# Minibinder variants against a DUF433 domain-containing protein

The target is a DUF433 domain-containing protein from Planctomycetota.

Target sequence: MTERITSDPQVCGGEPCIKGTRIPIRIILSHIAAGKDCATIVKQLPRIQKKDIIACLEYAAYLATEKSVL

Starting binder sequence: SRRRRIRKAIRALAKALRAALESDDPLSPEEMEAIGRAFRELAELIAEENPTVARTMSLIFAALQMFRRDDDRSDFREAARLFIRMLERLLSS

Predicted complex (target, then binder):
Amino acid sequence: MTERITSDPQVCGGEPCIKGTRIPIRIILSHIAAGKDCATIVKQLPRIQKKDIIACLEYAAYLATEKSVL
Amino acid sequence: SRRRRIRKAIRALAKALRAALESDDPLSPEEMEAIGRAFRELAELIAEENPTVARTMSLIFAALQMFRRDDDRSDFREAARLFIRMLERLLSS
């Protein structure tokens, strides 16, 4: 799978992180929530690619809808 | 009913997103405003009942605005398709 997110108990206590980094998706989501543009996020987190931003959103959307009942 | 209003708002947002995906032309300000209006209406209806979904929608909408200005529209289209998939999952639940 082209999974860009991994959970490893030895990394960030098992918190979901961008694969190959120690950056939790929570951090990336907080940058998005702050209204930062893509260039700013990548500049502040140089190990992150634009595809990682979309992967974080996909992960968040999946979790939000997995447990949702309307 | 509130559930019926939420589902109607979901369909409206999905329609606006699909319209934006059908054209190769740059997204017009009017198209982006339509997406924004539909998003805000849905977010207001759903925020109390499912704040996690509302927050996630807000993050995806922020990403659409982020990618809107890119010359390569592939990221915008990917985020829009992601939003549509999320909305469709909400309708089927």

Nothing here has been measured: all structures and all effects on binding are computed predictions.

## Contacts of binder helices 3 and 4

When valine in place of Thr52 and isoleucine in place of Leu82 are introduced into the starting binder, predicted binding holds steady. Val52, in helix 3, still rests on target Ala64, and Ile82, in helix 4, still lies against target Leu57 and Glu58. Binder Ala63 takes over from Ile60 in touching target Leu57. Both mutations roughly preserve side-chain size, which may explain the tolerance. The starting design remains the current lead.

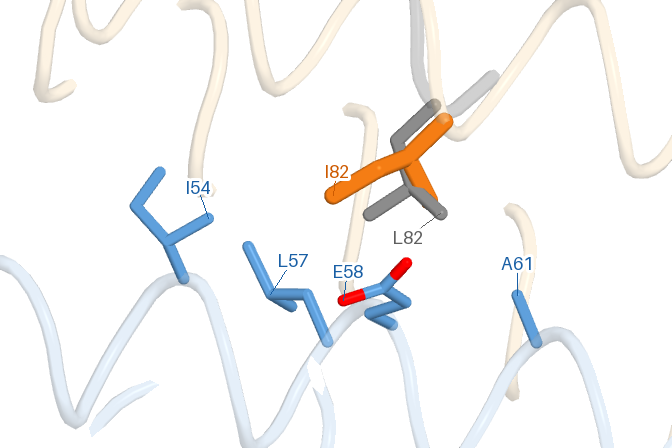
Isoleucine in place of binder Leu82 near target Leu57 and Glu58, with the old side chain in gray, the new one in orange and target residues in blue. Throughout, dashed lines are the polar contacts of just the one model drawn; a bond that most other predictions lack is treated as absent in the text.

With glutamine in place of Met86, the binder is predicted to be far inferior to the current lead. This helix 4 methionine packs against target Ala61 and Thr65, whereas glutamine keeps only Ala61. Binder Arg3, Asn50 and Leu90 also lose contacts with the target's C-terminal region. A polar amide probably sits poorly against these methyl-bearing residues, and the mutation is dropped.

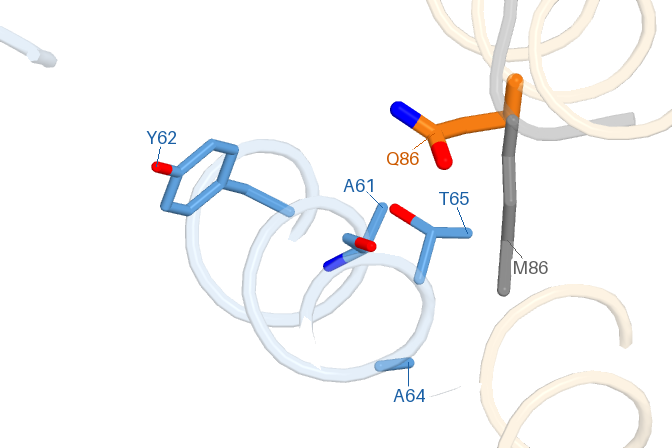
Glutamine in place of binder Met86, beside target Ala61, Tyr62, Ala64 and Thr65.

In terms of predicted binding, alanine in place of Asp75 together with arginine in place of Ser93 is an improvement over the current lead. Ser93, the binder's last residue, only grazes the target, while arginine hydrogen-bonds to the backbone of target Thr65 and Glu66. In helix 4, Ala75 still touches target Lys50 but gives up the aspartate's salt bridge to it and its contact with target Ile54. Binder Asp72 now pairs with that lysine, while binder Asp70 leaves it and lies near the like-charged target Asp37. The new backbone bonds may help, but the two mutations cannot be credited separately. This variant becomes the current lead.

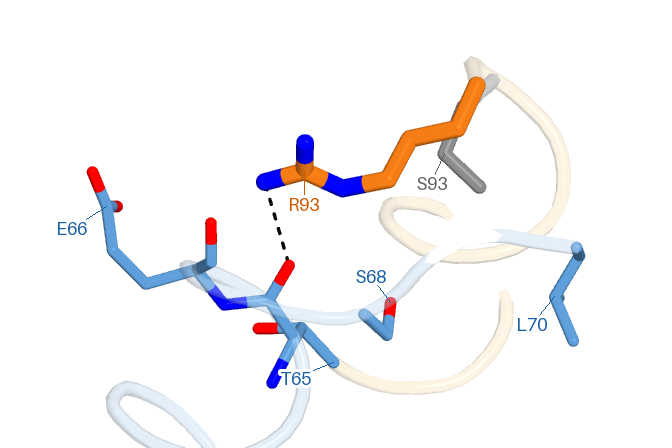
Arginine in place of binder Ser93, with target Thr65, Glu66, Ser68 and Leu70.

Binding-wise, the variant with leucine in place of Met86 is predicted to be impaired. Leucine keeps target Thr65 but no longer reaches Ala61, and binder Thr56 loses target Ala64. Nonpolar character alone thus seems insufficient, and the site may also need the reach of a longer side chain. Methionine stays.

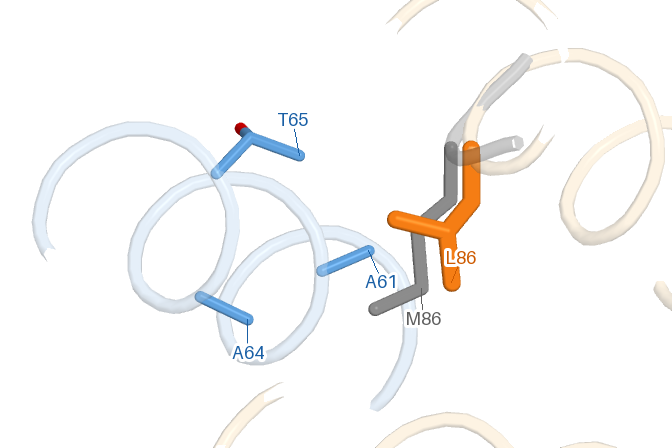
Leucine in place of binder Met86, facing target Ala61, Ala64 and Thr65.

With leucine in place of Thr52, the complex is expected to stay about as stable as the current lead. Leucine meets target Ala64 just as threonine does, so the extra bulk finds no new partner. Binder Arg89 loses target Tyr62 at no evident cost. Thr52 is retained.

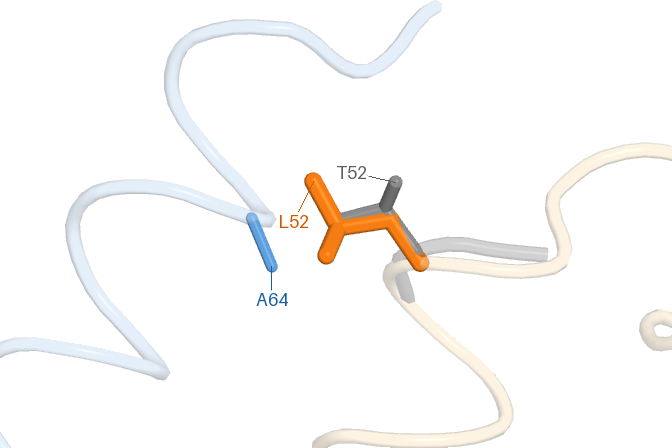
Leucine in place of binder Thr52, next to target Ala64.

## The target's Asp37 region and C-terminal tail

When threonine in place of Asn50 and tyrosine in place of Asp70 enter the current lead, modelled binding declines. Binder Asn50, in the loop after helix 2, only brushes target Ser68 and Val69, while threonine settles on target Leu70. Tyr70, in helix 3, replaces a like-charge approach to target Asp37 with packing. These look like local gains, but binder Arg3 and Ile46 stop packing on target Leu70, and Thr56 leaves target Ala64. Either mutation could be responsible, and neither is kept.

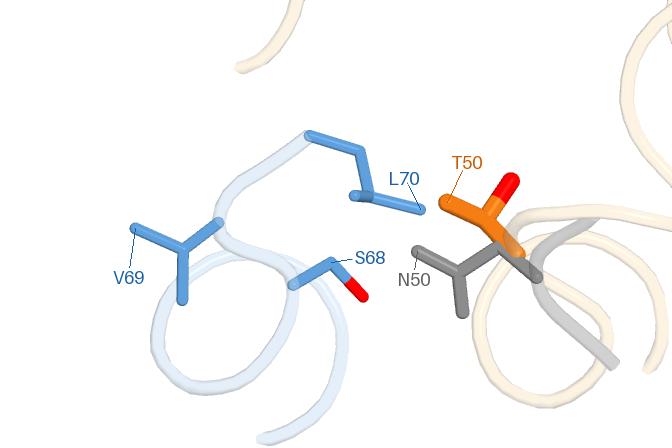
Threonine in place of binder Asn50, alongside target Ser68, Val69 and Leu70.

With tyrosine in place of Phe67 and tryptophan in place of Asp70 installed, the binder is predicted to be greatly inferior. Phe67, in helix 3, covers target Lys50 and Ile54, whereas tyrosine contacts Cys38 and Ile54. Trp70 packs on target Asp37 and hydrogen-bonds to it, while binder Asp72 stops packing on target Lys50. The added bulk may crowd this end of the interface, although the contacts do not establish that. Both mutations are discarded.

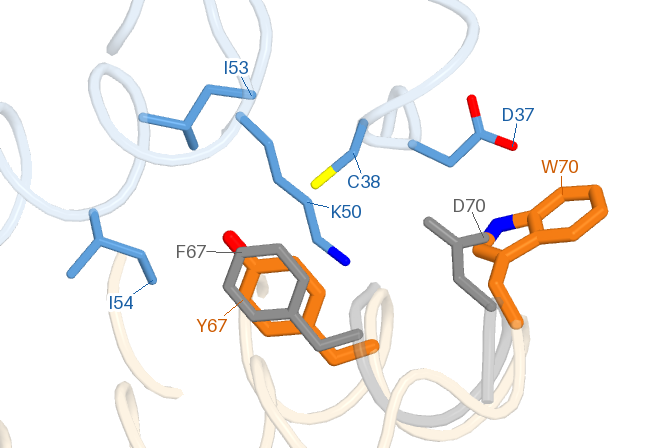
Tyrosine in place of binder Phe67 and tryptophan in place of Asp70, among target Asp37, Cys38, Lys50, Ile53 and Ile54.

In terms of computed binding, glutamate in place of Leu90 is a large step backward from the current lead. This helix 4 leucine packs against target Thr65 and Leu70, but glutamate makes no lasting contact. Binder Arg3 and Ile46 also release target Leu70. A charge probably disrupts the nonpolar cluster that receives the target's tail, so Leu90 stays.

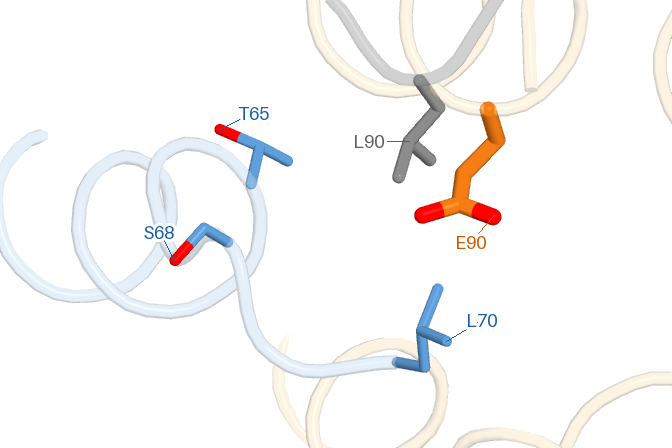
Glutamate in place of binder Leu90, near target Thr65, Ser68 and Leu70.

Binding-wise, the variant with glutamate in place of Asp70 is predicted to be essentially unchanged. The longer side chain reaches target Cys38, packing against it and hydrogen-bonding to its backbone. Its negative charge remains close to target Asp37, however, and the new contacts bring no clear benefit. The current lead keeps Asp70.

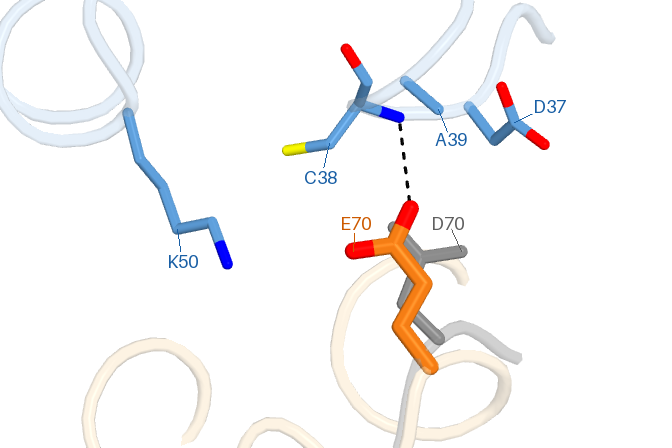
Glutamate in place of binder Asp70, with target Asp37, Cys38, Ala39 and Lys50.

## The end of the target's last helix and neighboring surfaces

With asparagine in place of Arg93, the modelled complex holds together about as well as before. The binder's terminal arginine hydrogen-bonds to the backbone of target Thr65 and Glu66, and asparagine does so at Thr65 and Ser68. A neutral amide apparently serves as well as a positive charge here. Arg93 is retained.

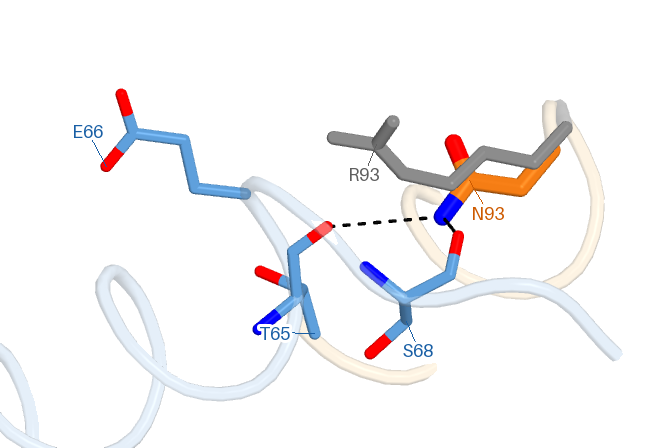
Asparagine in place of binder Arg93, beside target Thr65, Glu66 and Ser68.

When glutamate in place of Arg89 is introduced into helix 4 of the current lead, predicted binding stays level. Glutamate still packs on target Thr65 but loses the arginine's hydrogen bond to it and its contact with target Tyr62. Tolerance of a charge reversal suggests that those interactions contribute little. The mutation is not carried forward.

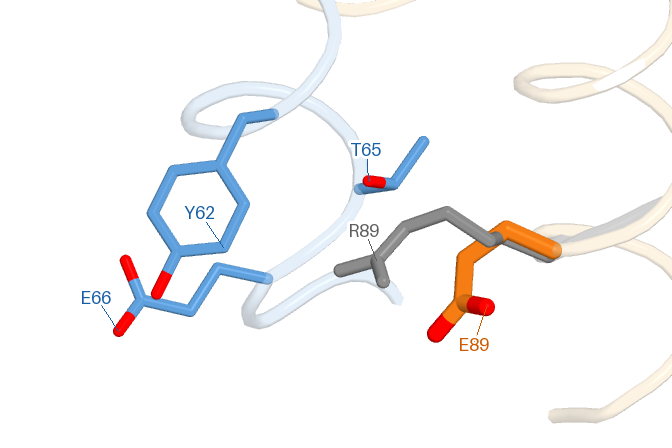
Glutamate in place of binder Arg89, near target Tyr62, Thr65 and Glu66.

With asparagine in place of Leu59 and arginine in place of Met86, the binder is expected to be much inferior to the current lead. Leu59, in helix 3, normally sits on target Leu29, Ile32 and Ala33, and Met86 on target Ala61 and Thr65. The variant cannot be placed reliably on the target, so its contacts are unknown. Putting polar groups into both of these largely nonpolar sites is a plausible cause, though the share of each is unresolved. Neither mutation is kept.

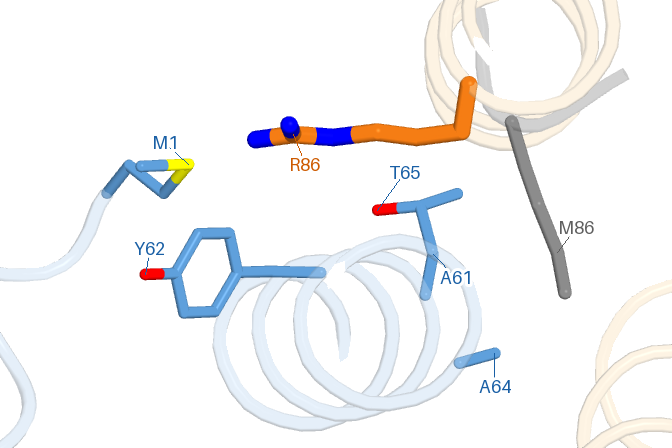
Arginine in place of binder Met86, drawn with target Met1, Ala61, Tyr62, Ala64 and Thr65.

In terms of predicted binding, tryptophan in place of Ile46 is a step backward. Like the helix 2 isoleucine it replaces, tryptophan packs on target Leu70, but binder Leu90 loses its contact with that residue. The large ring may fit poorly among the side chains around the target's tail. Ile46 remains.

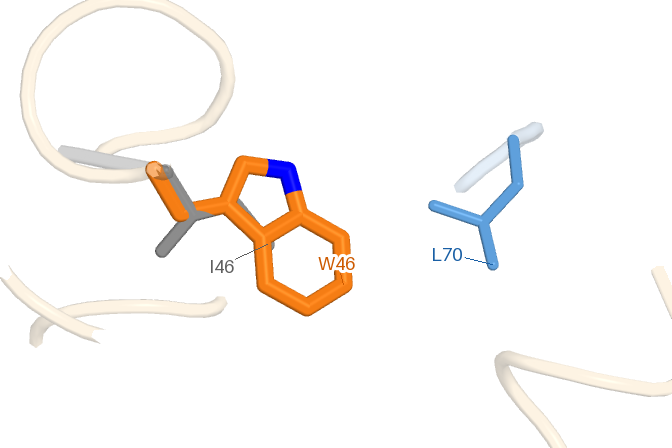
Tryptophan in place of binder Ile46, against target Leu70.

Binding-wise, the variant with methionine in place of Thr52 is modelled as equivalent to the current lead. Target Ala64 is again this position's only partner, and binder Glu78 loses target Ile54 without apparent penalty. Threonine, valine, leucine and methionine all fare alike, suggesting an edge position with room to spare. Threonine stays.

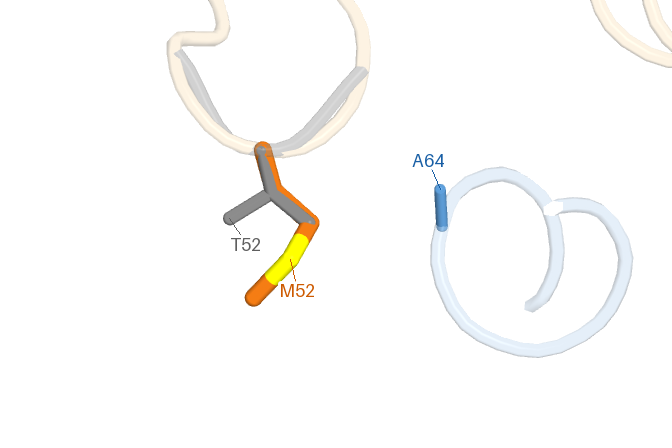
Methionine in place of binder Thr52, beside target Ala64.

## The loop after binder helix 2 and the interface margins

Owing to aspartate in place of Asn50, the complex is predicted to strengthen. Where the binder's asparagine only skims the target's tail, aspartate hydrogen-bonds to target Ser68 and the backbone of Val69, and packs against Val69 and Leu70. Target Leu70 gains binder Val53 as a partner while leaving Arg3 and Leu90. A carboxylate is a good acceptor for hydroxyl and backbone NH groups, and it probably anchors the tail more firmly in this new arrangement. The variant becomes the current lead.

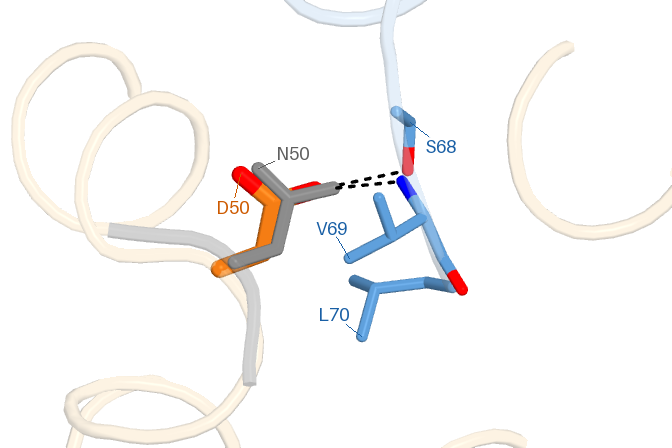
Aspartate in place of binder Asn50, with target Ser68, Val69 and Leu70.

When isoleucine in place of Val53 and glutamate in place of Ala79 are introduced, computed binding holds steady. In helix 3, Ile53 adds target Thr65 and Ser68 to the valine's contacts with Ala64 and Leu70, while binder Arg89 stops packing on Thr65. Glu79, in helix 4, stays at the fringe near target Ile54 and Leu57. The broader contact at binder position 53 yields no net gain in this pairing, and the current lead stands.

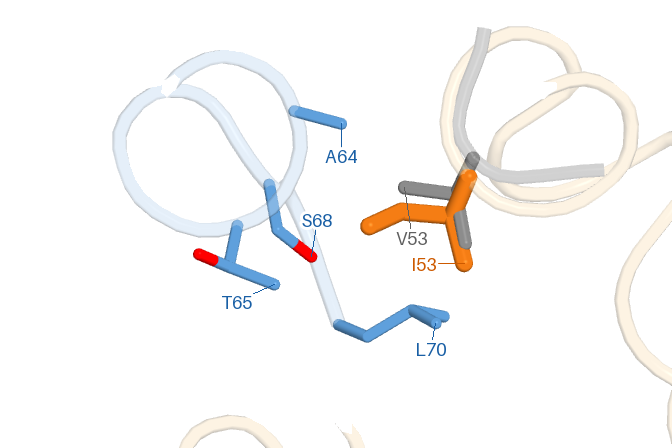
Isoleucine in place of binder Val53, among target Ala64, Thr65, Ser68 and Leu70.

With valine in place of Glu49 and phenylalanine in place of Met86, the model predicts an equivalent binder. Position 49, in binder helix 2, hardly reaches target Val69 and Leu70 with either side chain. Phe86 keeps target Ala61 and trades Thr65 for Ala64. Unlike glutamine or leucine, phenylalanine is both nonpolar and able to reach Ala61, which may be why it is tolerated, although it is not tested alone. Neither mutation is adopted.

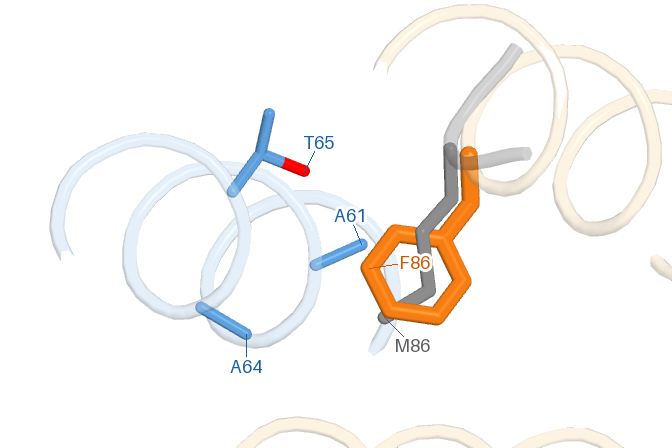
Phenylalanine in place of binder Met86, facing target Ala61, Ala64 and Thr65.

In terms of predicted binding, aspartate in place of Glu78 with serine in place of Ala79 is neither a gain nor a loss. Both lie in binder helix 4, where the shorter acid still packs on target Ile54 and serine, like alanine, only grazes it. Binder Phe67 picks up target Cys38, but these small changes otherwise leave the contacts much as they were. The current lead is retained.

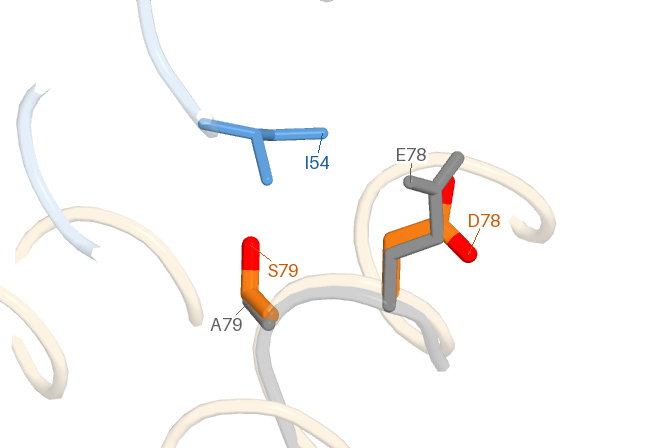
Aspartate in place of binder Glu78 and serine in place of Ala79, near target Ile54.

Binding-wise, the variant with alanine in place of Lys15 is predicted to be unchanged. Neither side chain at this helix 1 position makes a persistent contact with the target, so the neutral outcome is unsurprising. Lys15 stays.

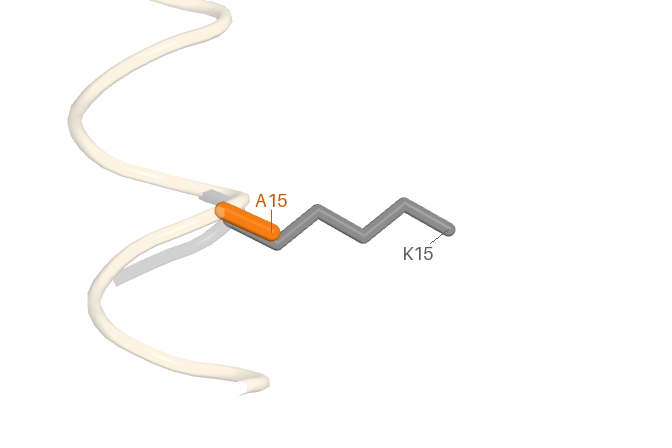
Alanine in place of binder Lys15, with no target residue close enough to be drawn.

## The complete interface

The best design overall carries aspartate in place of Asn50, alanine in place of Asp75 and arginine in place of Ser93. It is predicted to bind better than the starting design, and its interface is modelled with confidence.

Final binder sequence: SRRRRIRKAIRALAKALRAALESDDPLSPEEMEAIGRAFRELAELIAEEDPTVARTMSLIFAALQMFRRDDDRSAFREAARLFIRMLERLLSR

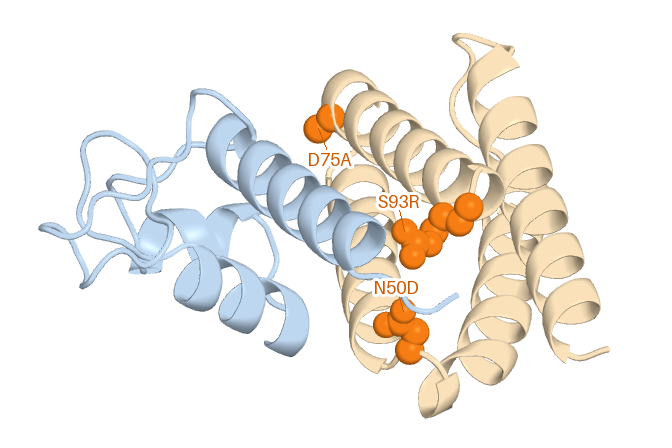
The final complex, with the target in pale blue, the binder in pale orange and side chains that differ from the start as orange spheres.

The predictions favor a largely nonpolar face on binder helices 3 and 4. Leu59 covers target Leu29, Ile32 and Ala33, Phe67 lies on target Lys50 and Ile54, and Thr56, Ile60 and Leu82 follow the target's last helix, though none of these is varied alone. Binder position 86 appears to need a nonpolar side chain that reaches target Ala61, such as methionine or possibly phenylalanine. Near the target's tail, leucine is favored over glutamate at binder position 90, and isoleucine over tryptophan at 46.

Polar contacts border this face. The clearest single gain in predicted binding comes from binder Asp50 engaging target Ser68 and Val69. Arginine or asparagine at binder position 93 can bond to the target backbone around Thr65, while binder Asp72 and Arg85 form salt bridges with target Lys50 and Glu58, respectively. Binder positions 15, 52, 78, 79 and 89 accept the mutations tried.

The predictions argue against polar or charged side chains at binder position 86, an acid at 90 and a bulky ring at 46. Asparagine at binder position 59 and aromatic residues at 70 also warrant caution, although they appear only alongside other mutations.